Side-Chain Swaps in a Nanobody Designed Against a Calcium-Binding Protein

The target was a calcium-binding protein from Hyphomicrobiales, possibly a single domain of it: MAGGAGNDVLNGAGGADTLDGGAGADRLTSGAGNDSFKFNFGEANGDVVTDFTGAGANVGDHLDFYGYGTLATGATIQQVGTTDFYQITPDAAHGGAAAAETIEILNVFNLNTSAGSNDFILH

The starting nanobody, numbered sequentially along its chain, was: QVQLVETGGGSVQAGDSLTLSCAASERILSFRAIGWYRQVPGKEREPVAALIVRDGVTNYADSVEGRFTISRDNAKNTMYLRMSSLKPEDTAVYYCAAFKFDEGGNLNEYWGQGTQVTVSS

All structures and shifts in binding were computed by a model that evaluated predicted interfaces, and none was measured.

The first candidate changed the nanobody's Ala50 to Tyr. This CDR2 alanine rested against target residues Thr82 and Thr83 and hydrogen-bonded to Thr82 through its backbone. The swap was predicted to be severely damaging, and the starting design remained the baseline. The model could not place the variant on the target with confidence. A backbone hydrogen bond requires a close approach, which probably left no room for an aromatic ring.

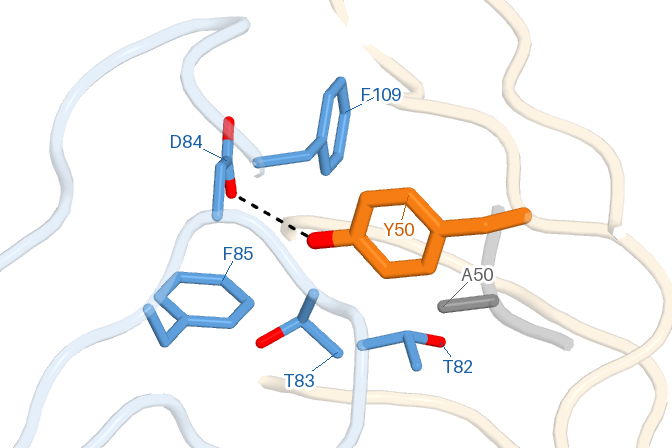
Ala50 to Tyr near target Thr82 and Thr83, with the old side chain gray, the new one orange and target residues blue. Dashes in these pictures mark polar contacts in a single prediction; the text counts only contacts that most of the models share.

The second candidate changed Arg54 to Pro in CDR2, where the arginine lay near the target's Arg27. It ranked higher and became the baseline. Proline made no lasting contact with the target, so the gain plausibly came from removing repulsion between two positive charges, although stiffening of the loop may also have helped.

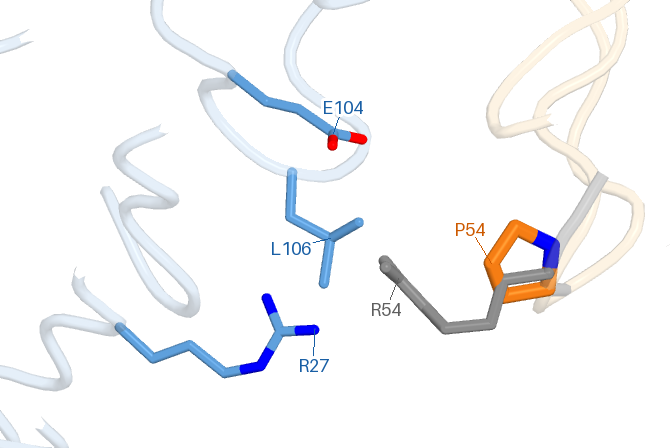
Arg54 to Pro, with target Arg27, Glu104 and Leu106.

The third candidate combined Asn59 to Gln, Phe101 to Ile and Glu109 to Ile. In CDR2, Asn59 hydrogen-bonded to the backbone of target Thr82 and touched target Phe109. In CDR3, Phe101 lay against the target's Gly46, Phe85 and Thr102, while Glu109 only grazed its Val80. The combination was predicted to weaken binding and was dropped. Gln59 still met Thr82 and Phe109, and Ile109 remained peripheral, but Ile101 reached only Phe85. The nanobody's Ala33 and Phe99 also lost contact with Phe85, although Phe99 gained target Thr83 and Arg32 moved away from target Arg27. Poorer coverage of Phe85 was a possible cause, but no single swap could be blamed.

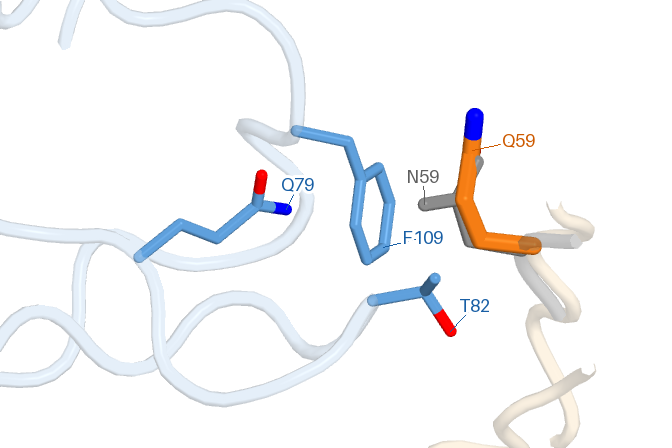
Asn59 to Gln, with target Gln79, Thr82 and Phe109.

Next came Gly105 to Ile, at a CDR3 glycine that formed a backbone-to-backbone hydrogen bond with target Gly46. This candidate ranked lower than the baseline. Isoleucine touched target Asn45, but the backbone bond disappeared, as did the contact of nanobody Phe101 with target Thr102 and the hydrogen bond from nanobody Asp55 to target Asn107. Glycine permits close approaches and unusual backbone angles, and a branched side chain probably displaced the loop.

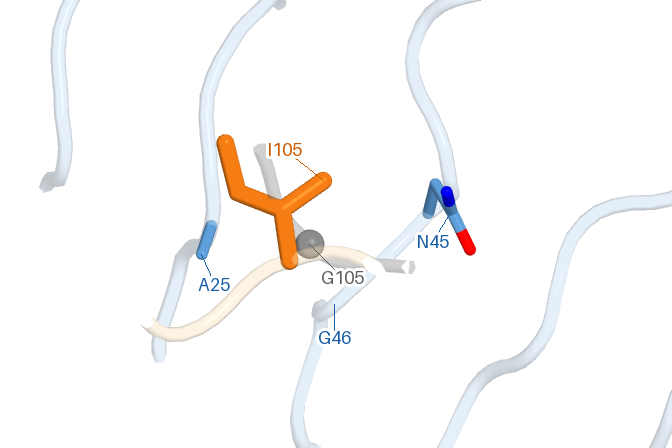
Gly105 to Ile, with target Asn45 and Gly46.

The fifth candidate changed Arg32 to Leu in CDR1. The arginine lay against target Phe85 and formed a salt bridge with target Glu104, while also sitting near the positive Arg27. By the model, the variant was much less likely to bind, and it was discarded. No reliable bound structure emerged. Leucine cannot form a salt bridge, which suggested that attraction to Glu104 outweighed any repulsion from Arg27.

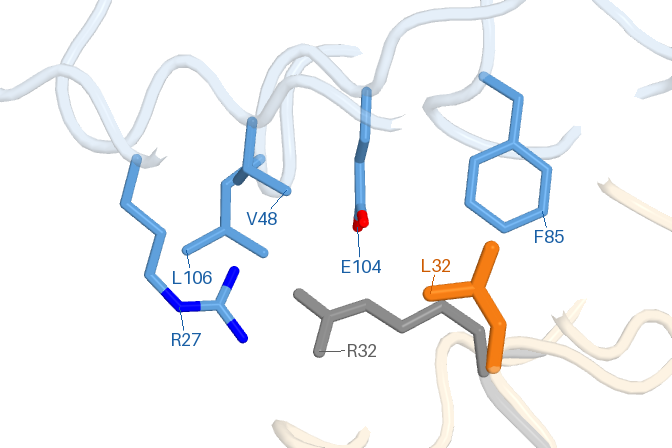
Arg32 to Leu, superimposed on the earlier design's pose, with target Arg27, Phe85 and Glu104.

The sixth candidate joined Ala33 to Leu in CDR1 with Phe99 to Leu and Leu107 to Phe in CDR3. All three original residues touched target Phe85, and Leu107 also touched target Thr102. The set ranked far below the baseline, with no dependable placement on the target. Every swap was hydrophobic, so shape was the likelier problem: enlarging two side chains and shrinking another may have spoiled the fit around Phe85. Their separate effects remained unknown.

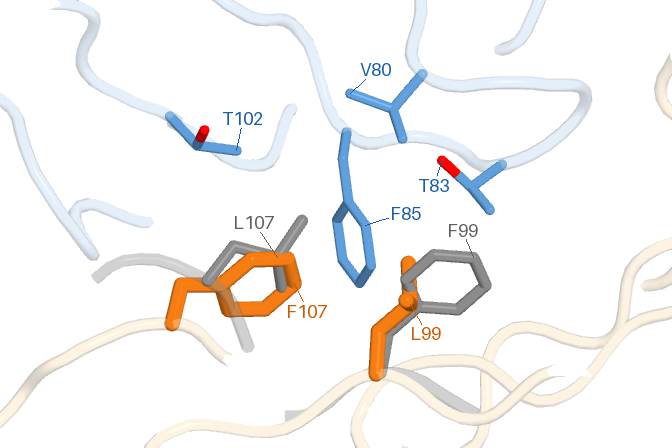
Leu107 to Phe and Phe99 to Leu, superimposed on the earlier design's pose, with target Val80, Thr83, Phe85 and Thr102.

The seventh candidate changed Asn106 to Ile, at a CDR3 residue hydrogen-bonded to target Asn45. The swap was predicted to be tolerated but offered no advantage, so it was not kept. Isoleucine merely brushed Asn45. The lost hydrogen bond apparently contributed little, as often happens when water can satisfy the same polar groups.

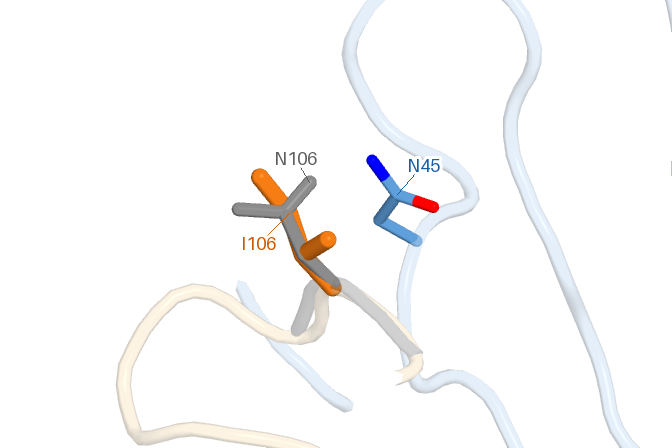
Asn106 to Ile beside target Asn45.

Phe101 to Tyr followed, adding a hydroxyl to the ring that contacted the target's Gly46, Phe85 and Thr102. The model judged this candidate less likely to bind, and the baseline stood. Of those partners, tyrosine kept only Phe85. Nanobody Phe99 gained a contact with target Thr83, but Gly105 lost its backbone bond to target Gly46. Since isoleucine at position 101 had likewise reached only Phe85, the site seemed to suit both the length and the nonpolar tip of phenylalanine.

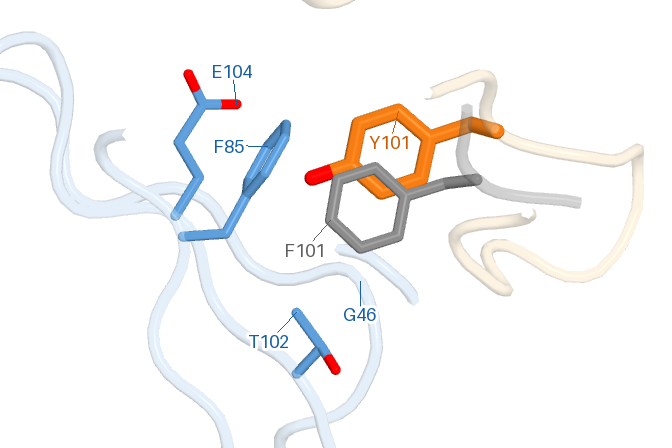
Phe101 to Tyr, with target Gly46, Phe85, Thr102 and Glu104.

The ninth candidate changed Phe99 to Asp, replacing a CDR3 ring that leaned on target Phe85. It was predicted to weaken binding greatly and was set aside. The model found no convincing arrangement for the complex. Aspartate probably both removed hydrophobic packing and placed a charge against a nonpolar surface, where shedding water is costly.

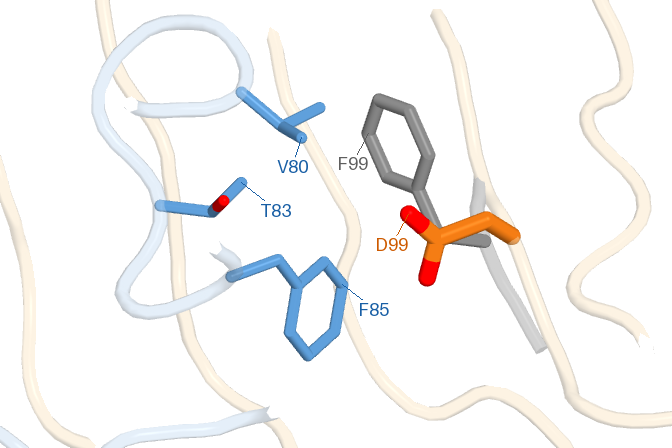
Phe99 to Asp, superimposed on the earlier design's pose, with target Val80, Thr83 and Phe85.

The tenth candidate combined Ala50 to Val, Asn59 to Arg and Phe101 to Tyr. On the target, Ala50 contacted Thr82 and Thr83, Asn59 contacted Thr82 and Phe109, and Phe101 contacted Gly46, Phe85 and Thr102. The trio ranked much lower and was rejected. Its position on the target was too uncertain to assign contacts. Tyr101 had already been unfavorable alone, and two larger side chains may have crowded the Thr82 loop as well, though neither was tested separately.

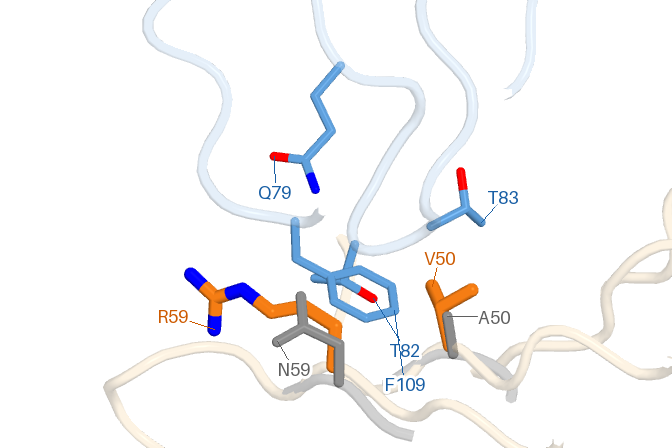
Asn59 to Arg and Ala50 to Val, superimposed on the earlier design's pose, with target Thr82, Thr83 and Phe109.

The eleventh candidate changed Val57 to Ala in CDR2, where valine touched the target's Asn107 and Phe109. Predicted binding was essentially unchanged, and the baseline retained valine. Alanine still reached Phe109 but not Asn107. Elsewhere, nanobody Asn59 gained packing against target Thr82, while framework Tyr37 lost its contact with target Gly81. Bulk at position 57 therefore seemed to matter little.

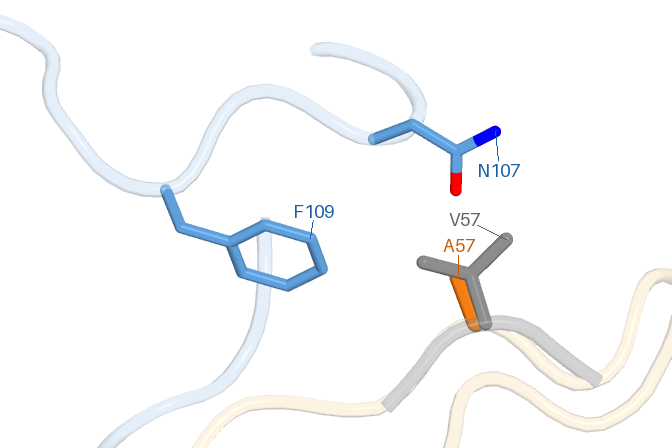
Val57 to Ala, with target Asn107 and Phe109.

The twelfth candidate carried Ala33 to Phe, Gly105 to Phe and Leu107 to Pro. Ala33 and Leu107 both met target Phe85, Leu107 also met target Thr102, and Gly105 made the backbone bond to target Gly46. Together the swaps were predicted to be highly damaging, and none was kept. No trustworthy complex was obtained. Two rings replaced very small residues, and proline constrained the CDR3 backbone, so any or all could have disturbed the fit.

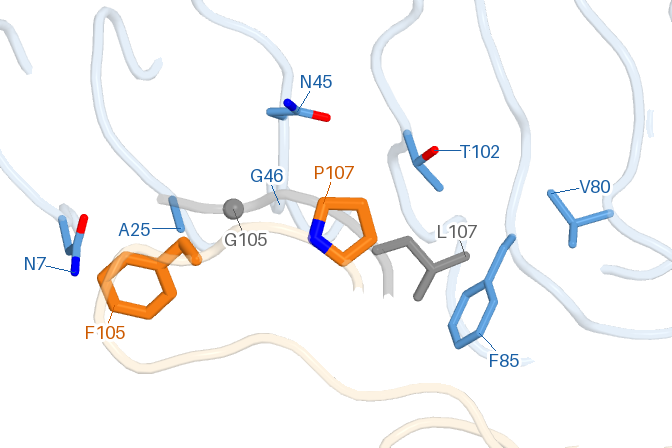
Leu107 to Pro and Gly105 to Phe, superimposed on the earlier design's pose, with target Asn45, Gly46, Phe85 and Thr102.

The thirteenth candidate changed Asn108 to Val, at a CDR3 position with no persistent target contact. The swap was predicted to be advantageous and joined Pro54 in the baseline. Valine made no stable contact either, and nanobody Tyr37 lost its packing against target Gly81, so the contacts did not explain the gain. An effect on the shape of CDR3 was one possibility.

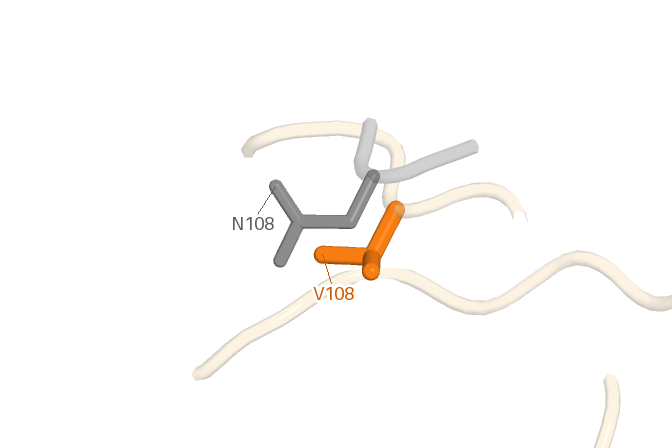
Asn108 to Val, with no target residue near enough to be drawn.

Val57 to Lys came next, again at the position facing target Asn107 and Phe109. This candidate ranked about level with the baseline and was not adopted. Lysine preserved both contacts, probably through the hydrocarbon part of its side chain, and nanobody Asp55 added packing against Asn107. Like the alanine result, this pointed to a permissive position.

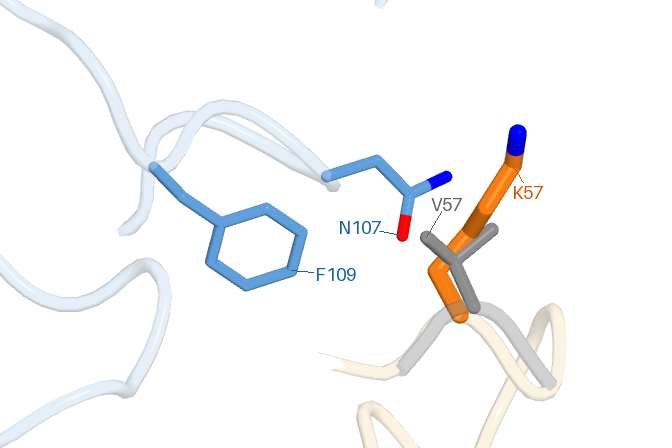
Val57 to Lys, with target Asn107 and Phe109.

The fifteenth candidate combined Val57 to Lys, Phe99 to Tyr and Asn106 to Tyr. Val57 touched target Asn107 and Phe109, Phe99 touched target Phe85, and Asn106 hydrogen-bonded to target Asn45. The combination was predicted to strengthen binding, and all three swaps entered the baseline. Lys57 kept valine's partners, Tyr106 lay against Asn45, and Tyr99 spanned the target's Val80, Thr83 and Phe85. Nanobody Tyr37 regained target Gly81, and Asn59 added packing and a further hydrogen bond to target Thr82. Broader aromatic packing was a plausible reason, particularly as Lys57 alone had been neutral, but neither tyrosine was tested by itself.

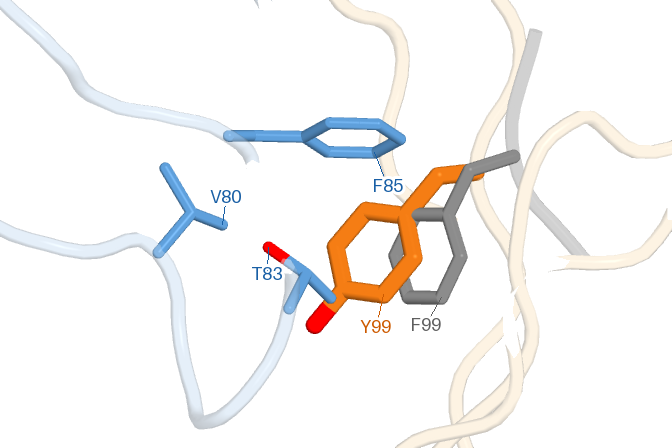
Phe99 to Tyr, with target Val80, Thr83 and Phe85.

The sixteenth candidate applied Arg32 to Leu to this new baseline, in which the arginine still touched target Phe85, paired with Glu104 and lay near Arg27. It ranked far lower and was discarded. This time a bound structure could be examined, and leucine kept the Phe85 contact while losing the salt bridge. That supported the inference that hydrophobic packing could not replace the charge pair.

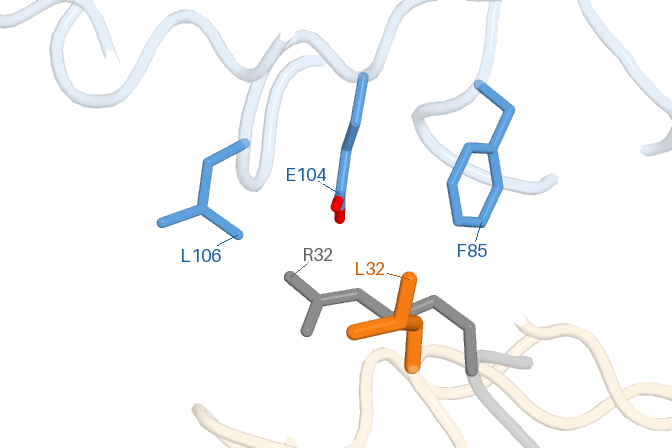
Arg32 to Leu, with target Phe85, Glu104 and Leu106.

The best design overall was the fifteenth candidate, carrying Arg54 to Pro, Val57 to Lys, Phe99 to Tyr, Asn106 to Tyr and Asn108 to Val. It ranked far above the starting nanobody, although its predicted interface was only moderately confident.

Its sequence was: QVQLVETGGGSVQAGDSLTLSCAASERILSFRAIGWYRQVPGKEREPVAALIVPDGKTNYADSVEGRFTISRDNAKNTMYLRMSSLKPEDTAVYYCAAYKFDEGGYLVEYWGQGTQVTVSS

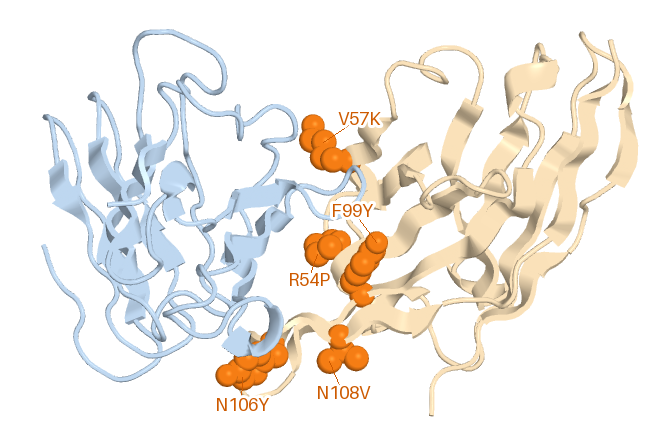
The whole final complex, with the target pale blue, the nanobody pale orange and the side chains that differed from the start shown as orange spheres.

The predictions favored a binder that closely surrounded target Phe85, using a small residue at 33, an aromatic ring at 99, phenylalanine at 101 and leucine at 107, although positions 33 and 107 were varied only in combinations. They also favored arginine at 32 to pair with target Glu104, glycine at 105 to meet the backbone of target Gly46, and alanine at 50 against the Thr82 loop, which nanobody Tyr37, Pro47 and Asn59 also contacted. Positions 57 and 106 accepted varied side chains, while proline at 54 and valine at 108 helped without steady target contact. The features to avoid, by the model, were added bulk at 50 or 105, a negative charge at 99, a hydroxyl at 101, loss of the Glu104 salt bridge, and an arginine at 54 facing target Arg27.